Mutating a minibinder against flagellar protein FliT

The target is the flagellar protein FliT from Desemzia, possibly a single domain of it. Its binding site is a long, mostly helical surface of mixed nonpolar and polar residues, met by a 64-residue minibinder with two helices.

Target sequence: MTNQQSNRLEILNQLSQGLQKWDGSSEQANEIVANNHTLLAELKKVDSMLHRQGNGSYTKEEQDQVATIVESQQSLLTVIKKDRAAILDKMKQMNQKNKVVDNYYTSFQQPIFVDRGM

Starting binder: MAAAFNRFLARNARALVDLAARAGLGPREAREILGYSDDFLDMAEEEEEMMRRRRRRRRRRRRQ

In silico complex, binder last:
């Protein structure tokens, strides 16, 4: 009972600590998100146990901490999304170039094709 | 770029939505995060479609 409530608070503190160390870079954001995903899974297990015991309610202090965690994580995801979208745009540009080149060279050179189940 | 990482990011975003709901936060806190989950899934699907199209172009032509 009190042990699982202490576990929840410790996990929330660890989530906050990781987020507070962020340097603003997408590289570190990816690392923090990956590390925090494990903590989020552990938190879900603790919450499930507390809920089954009738002790699942979050205190105001815990709610405020979760709100801060969510807001901080949104900032990480914004930077990551921008980075992933830029990479995807570059892939699209290269794919358009390769489509044109592939058509030209396919007309003069026939590579070995693999059937539908490639 | 790995579509698998975008799908992981989408799962992470949904885990945050679930946390906010369990903590009793309102839908405003979750709304933006739900958008990120959809965006990461969309990017994963787009990358997978590009890879499928490249494979189809390389397939052996069959005489009809």
């Amino acid at each position: 009972m009190t042990n699982q409530q202490s576990n929840r608070l410790e996990i929330l503190n660890q989530l906050s600590q990781g987020l507070q160390k962020w340097d603003g870079s997408s590289e570190q954001a990816n690392e923090i998100v990956a590390n925090n995903h494990t903590l989020l899974a552990e938190l879900k297990k603790v919450d499930s146990m507390l809920h089954r015991q009738g002790n699942g309610s979050y205190t105001k202090e815990e709610q405020d901490q979760v709100a801060t965690i969510v807001e901080s994580q949104q900032s990480l995801l914004t930077v990551i999304k921008k980075d992933r979208a830029a990479i995807l745009d570059k892939m699209k540009q290269m794919n358009q170039k390769n489509k044109v080149v592939d058509n030209y060279y396919t007309s003069f050179q026939q590579p070995i094709f693999v059937d539908r189940g490639m | 770029m790995a579509a698998a990482f975008n799908r992981f990011l989408a799962r992470n975003a949904r885990a945050l939505v679930d946390l906010a709901a369990r903590a009793g936060l309102g839908p405003r806190e979750a709304r933006e995060i739900l958008g990120y989950s959809d965006d990461f899934l969309d990017m994963a699907e787009e990358e997978e479609e590009m890879m499928r199209r490249r494979r189809r172009r390389r397939r052996r032509r069959r005489r009809q």

All structures and binding changes here are computed predictions, not measurements. Each mutant is built on and compared with the reference, the best design so far. Mutations always refer to the binder.

Is the A13W, D18S, R55V mutant a gain or a loss for binding?

Result: A large predicted loss, so the starting design remains the reference. In helix 1, Trp13 presses on target Gln74 and Leu77, while binder Tyr36 loses target Leu77 and Thr78, which suggests crowding. Position 18 still only grazes target Lys44, and position 55 has no lasting contact.

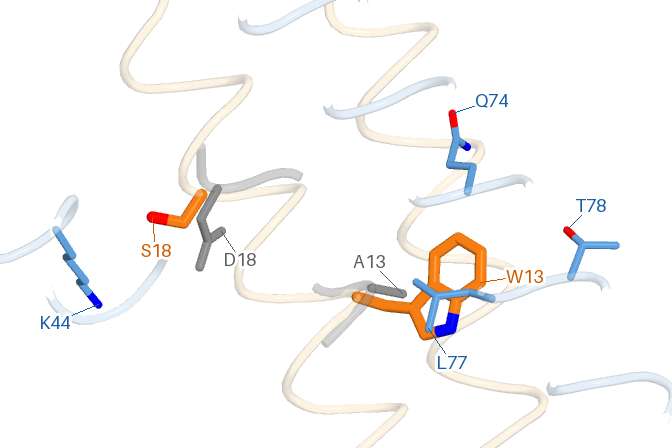
A13W and D18S near target Lys44, Gln74, Leu77 and Thr78, with old side chains gray, new ones orange and target residues blue. These views use one predicted model apiece and draw its polar contacts as dashes; the text follows the consensus of the predictions, so the two can differ.

Would N6W with E46Y hurt the binder's grip?

Result: Yes, it is expected to weaken binding, and both are dropped. Trp6 lies against target Arg84 without asparagine's hydrogen bond. In helix 2, uncharged Tyr46 keeps target Leu88 but gives up the salt bridge to Lys92. The binder also shifts position.

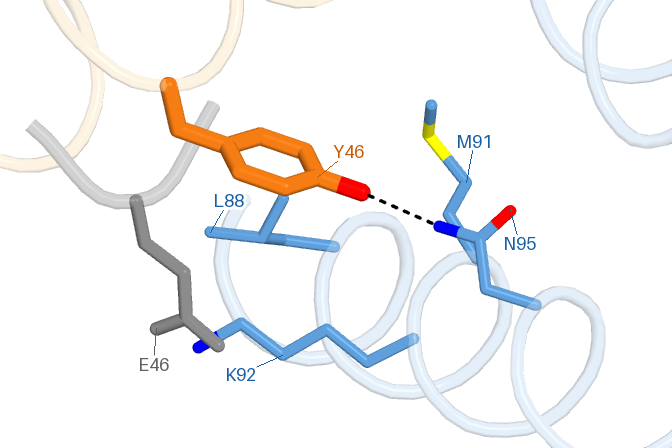
E46Y beside target Leu88, Met91, Lys92 and Asn95.

What happens to binding with L9E and L25Y?

Result: Predicted binding gets much weaker, and the reference stands. Glu9 gains a salt bridge to target Arg84, but sits against nonpolar Val33 and Ile80, probably a costly place for a charge. In the connecting loop, Tyr25 only brushes target Val66 and Ala67, where leucine fitted closely, and the binder moves.

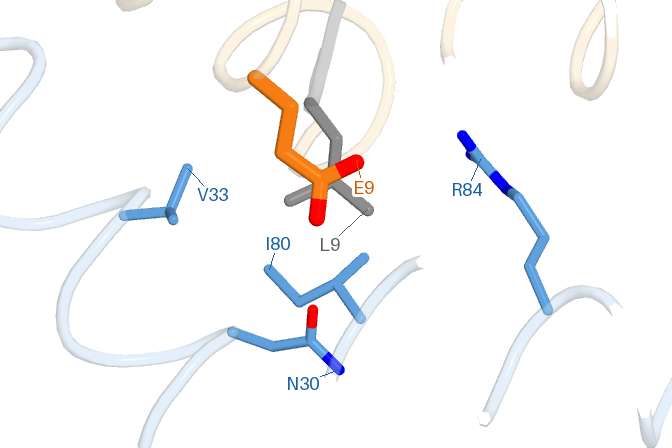
L9E among target Asn30, Val33, Ile80 and Arg84.

Would F5Q, N6Y and A23L hurt how the binder sticks?

Result: Yes, they are predicted to hurt badly, and none is kept. In helix 1, Gln5 loses phenylalanine's contact with target Arg84, although Tyr6 still hydrogen-bonds there. Leu23 loses the backbone hydrogen bond to target Gln63. With the binder repositioned, no single cause stands out.

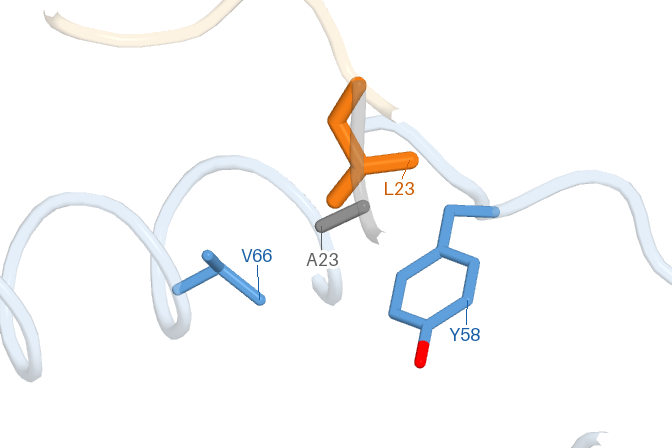
A23L beside target Tyr58 and Val66.

Do M1N, G24S and F40W favor or disfavor binding?

Result: They strongly disfavor modelled binding and are discarded. In helix 2, Trp40 keeps target Ile80 and Lys81 but loses Leu77, so the larger ring may fit poorly. Position 1 stays free, while Ser24 skims target Gln63 and may restrict a loop that needs glycine's flexibility.

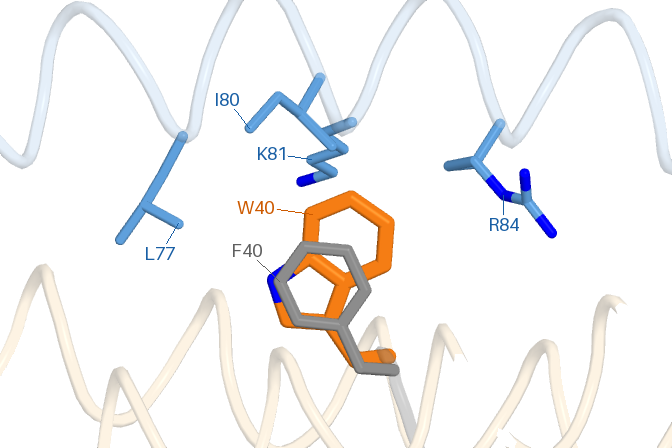
F40W among target Leu77, Ile80, Lys81 and Arg84.

Is L16N with M50L bad news for binding?

Result: No, it is predicted to be good news, and this mutant becomes the reference. In helix 1, Asn16 leaves target Leu40 but stays against Gln73, a plausible neighbor for an amide. In helix 2, Leu50 trades target Leu88 for Asn95, keeping Met91 and Lys92. Binder Glu32 gains a hydrogen bond to target Gln74. Either mutation could be responsible.

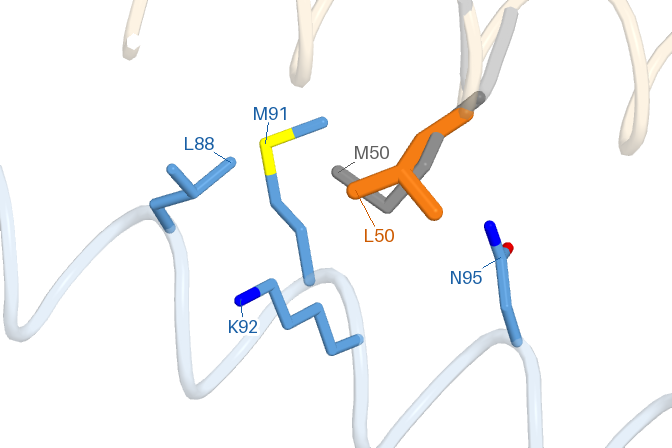
M50L beside target Leu88, Met91, Lys92 and Asn95.

Is A2E with D42R a gain or a loss?

Result: Seemingly neither; the prediction is a wash, and the reference stays. Binder position 2 bonds to target Arg84 through its backbone, which glutamate preserves. Position 42 makes no stable contact with either charge.

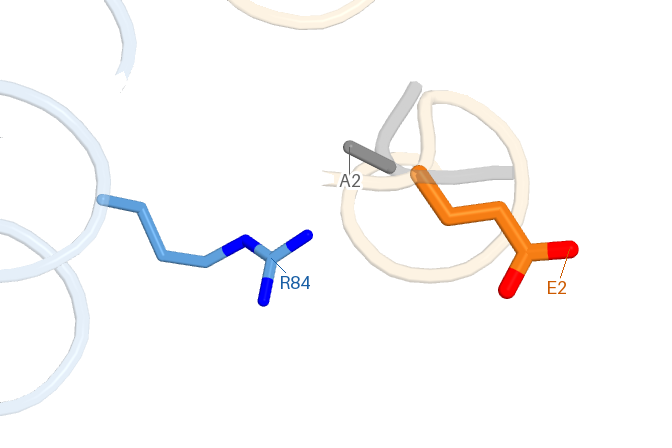
A2E next to target Arg84.

Would F8E, L25P and Y36L loosen the binder's grip?

Result: Yes, computed binding weakens, so they are set aside. Glu8 gives up the ring's packing on target Val33, Ala34 and His37. Pro25 withdraws from target Val66 and Ala67, and Leu36 loses target Leu77 and the hydrogen bond to Thr78. Both helices and the loop thus shed contacts.

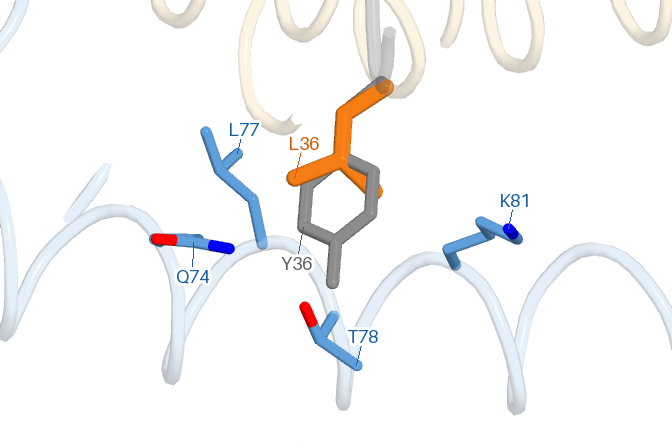
Y36L beside target Gln74, Leu77, Thr78 and Lys81.

What happens to binding with N6T, E46R and E47F?

Result: Predicted binding is roughly unchanged, and the reference holds. Thr6 preserves the hydrogen bond to target Arg84. Arg46 loses the salt bridge to target Lys92, while Phe47 spreads over the target's nonpolar Ile87, Leu88 and Met91. These effects may cancel.

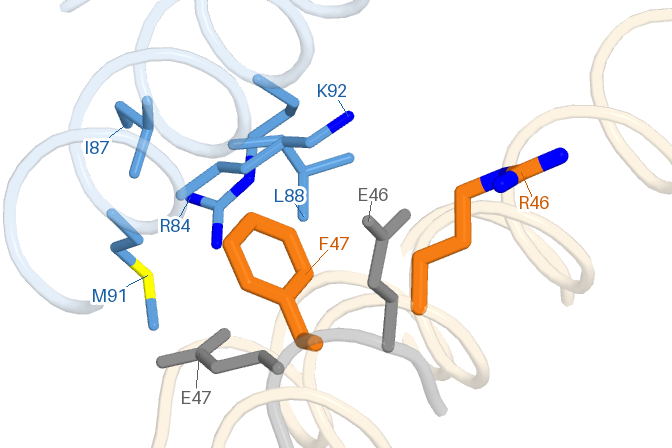
E47F and E46R near target Arg84, Ile87, Leu88, Met91 and Lys92.

Would L25P, E47F and M51Y hurt how the binder sticks?

Result: Yes, they are predicted to hurt severely and are not retained. No reliable bound arrangement emerges, so contacts cannot explain the loss. Proline may distort the binder's loop, but it is not tested alone.

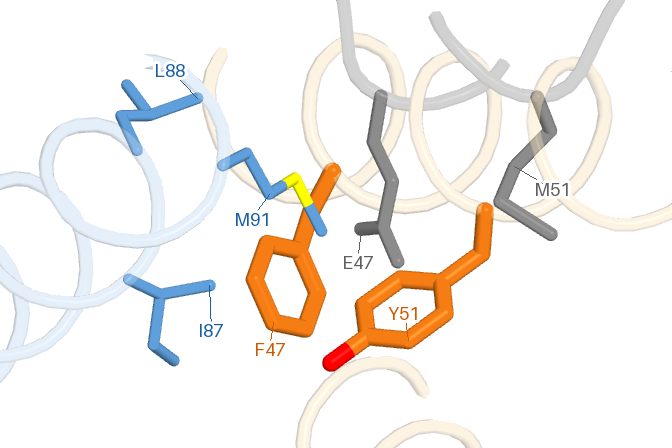
E47F and M51Y near target Ile87, Leu88 and Met91.

Do N12Q, N16L and E46R favor or disfavor binding?

Result: They disfavor predicted binding, leaving the reference in place. The longer Gln12 exchanges hydrogen bonds to target His37 and Gln73 for one to the Val33 backbone. Leu16, a reversion, regains target Leu40. Arg46 puts a positive charge near target Lys92, probably turning attraction into repulsion.

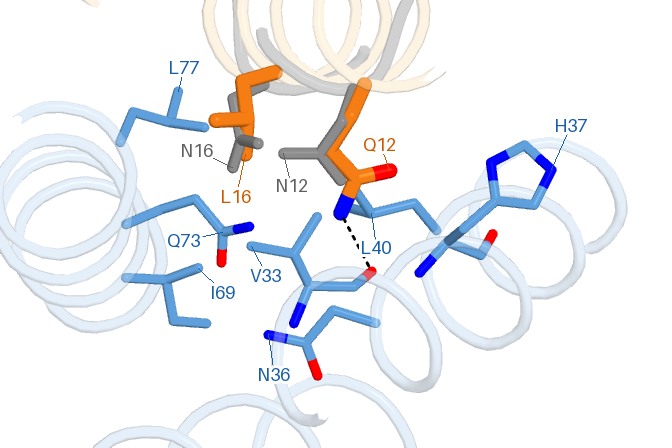
N12Q and N16L among target Val33, His37, Leu40 and Gln73.

Are L25Y, E32T and R57N bad news for binding?

Result: Neither good nor bad in the prediction, so none carries forward. Tyr25 gains a hydrogen bond to the backbone of target Gln63. Thr32 loses one to target Gln74, and Asn57 loses a salt bridge to target Asp102. Tolerance of tyrosine here hints that L9E drove the earlier loss.

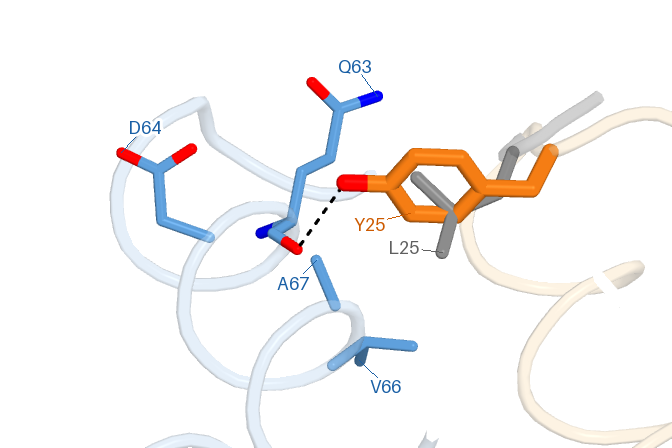
L25Y beside target Gln63, Asp64, Val66 and Ala67.

Is the F8D, N12V, Y36L mutant a gain or a loss?

Result: Seemingly neither, as modelled, and the reference is unchanged. Asp8 leaves the interface, and Leu36 again loses target Leu77 and Thr78. Val12 replaces hydrogen bonding with nonpolar contact across target Val33, His37 and Leu77, which may compensate.

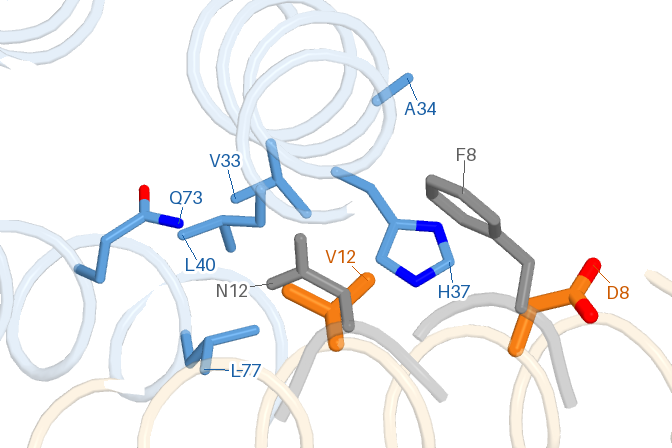
N12V and F8D near target Val33, Ala34, His37 and Leu77.

Would N6T, E32R and I33F hurt the binder's grip?

Result: No, they are expected to improve it, and this mutant becomes the reference. In helix 2, Phe33 keeps target Val70 and Gln74, and its larger ring also reaches Gln73 and Leu77. Arg32 and Thr6 maintain the hydrogen bonds to target Gln74 and Arg84, respectively. The broader packing plausibly outweighs contacts lost along helix 1, though no mutant isolates it.

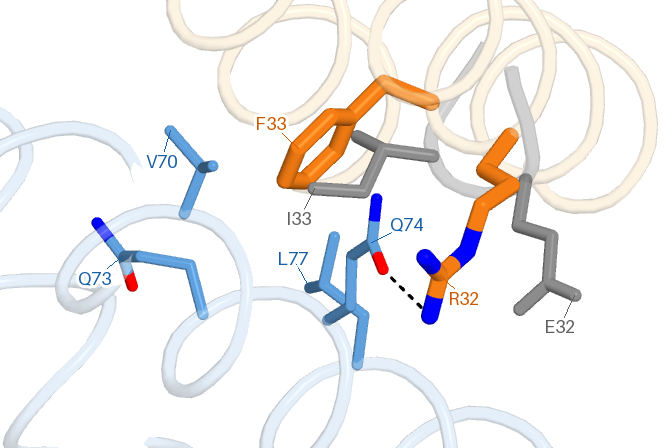
I33F and E32R beside target Val70, Gln73, Gln74 and Leu77.

What happens to binding with F8E, Y36L and E47F?

Result: Computed binding stays about level, and the reference is kept. Glu8 only grazes target His37, and Leu36 loses target Thr78 but this time holds Leu77. Phe47 swaps a salt bridge with target Arg84 for packing on Ile87, Leu88 and Met91, perhaps offsetting those losses.

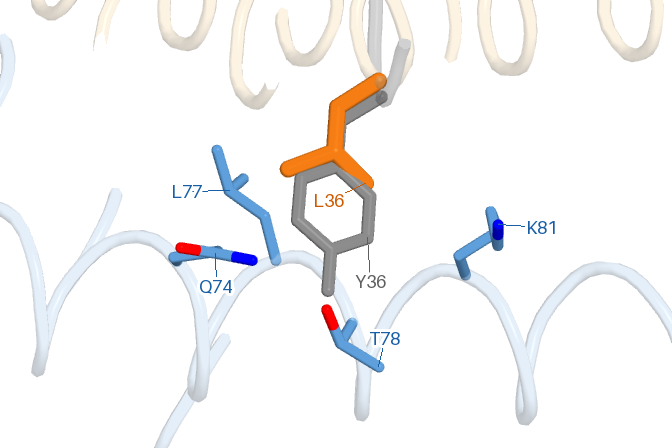
Y36L among target Gln74, Leu77, Thr78 and Lys81.

Would F40D with M43D hurt how the binder sticks?

Result: Yes, the predicted damage is large, and neither is adopted. Asp40 forms a salt bridge with target Lys81 but abandons Leu77 and Ile80. Asp43 loses target Ala85 and Leu88, and the binder shifts. Short, charged side chains appear to be poor cover for this nonpolar stretch.

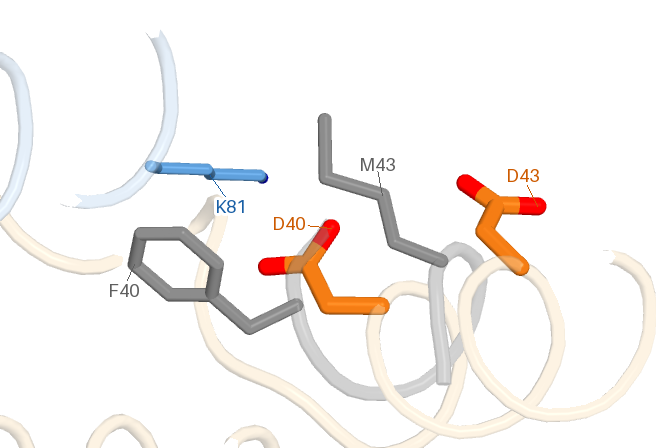
F40D and M43D near target Lys81, with the old binder laid onto the new pose.

The best design overall carries N6T, L16N, E32R, I33F and M50L, and is predicted to bind better than the start.

Final binder: MAAAFTRFLARNARANVDLAARAGLGPREARRFLGYSDDFLDMAEEEEELMRRRRRRRRRRRRQ

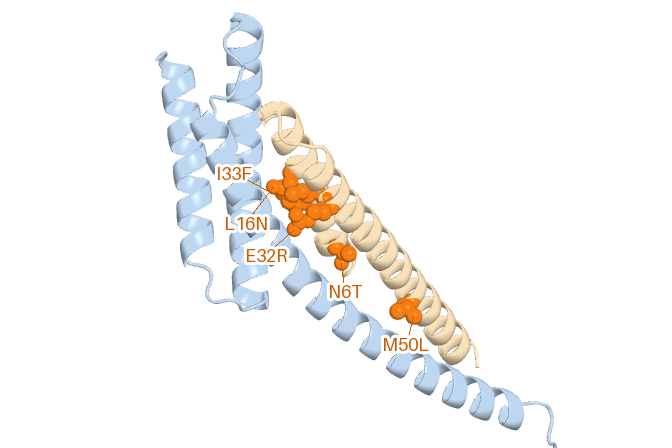
The whole final complex, with the target pale blue, the binder pale orange and side chains that differ from the start as orange spheres.

The predictions favor a binder that covers the target's nonpolar surface with well-fitted hydrophobic side chains. Binder Leu9, Phe33 and Phe40 cover target Val70, Leu77 and Ile80. Binder Leu19, Ala23 and Leu25 gather around target Val66, while binder Met43 and Leu50 extend the contact to target Leu88 and Met91.

Polar partners accompany this packing. The favored design has a small hydrogen-bonding residue at binder position 6 for target Arg84, asparagine at 16 beside target Gln73, a long polar side chain at 32 for target Gln74, and glutamate at 46 for target Lys92. Binder Phe8, Asn12 and Tyr36 can be replaced in some combinations that add packing.

The predictions argue against acidic residues at binder positions 9, 40 and 43, tryptophan at 13 or 40, and proline at 25, although each was tried only alongside other mutations. On this target, a new salt bridge does not appear to repay the loss of a hydrophobic anchor.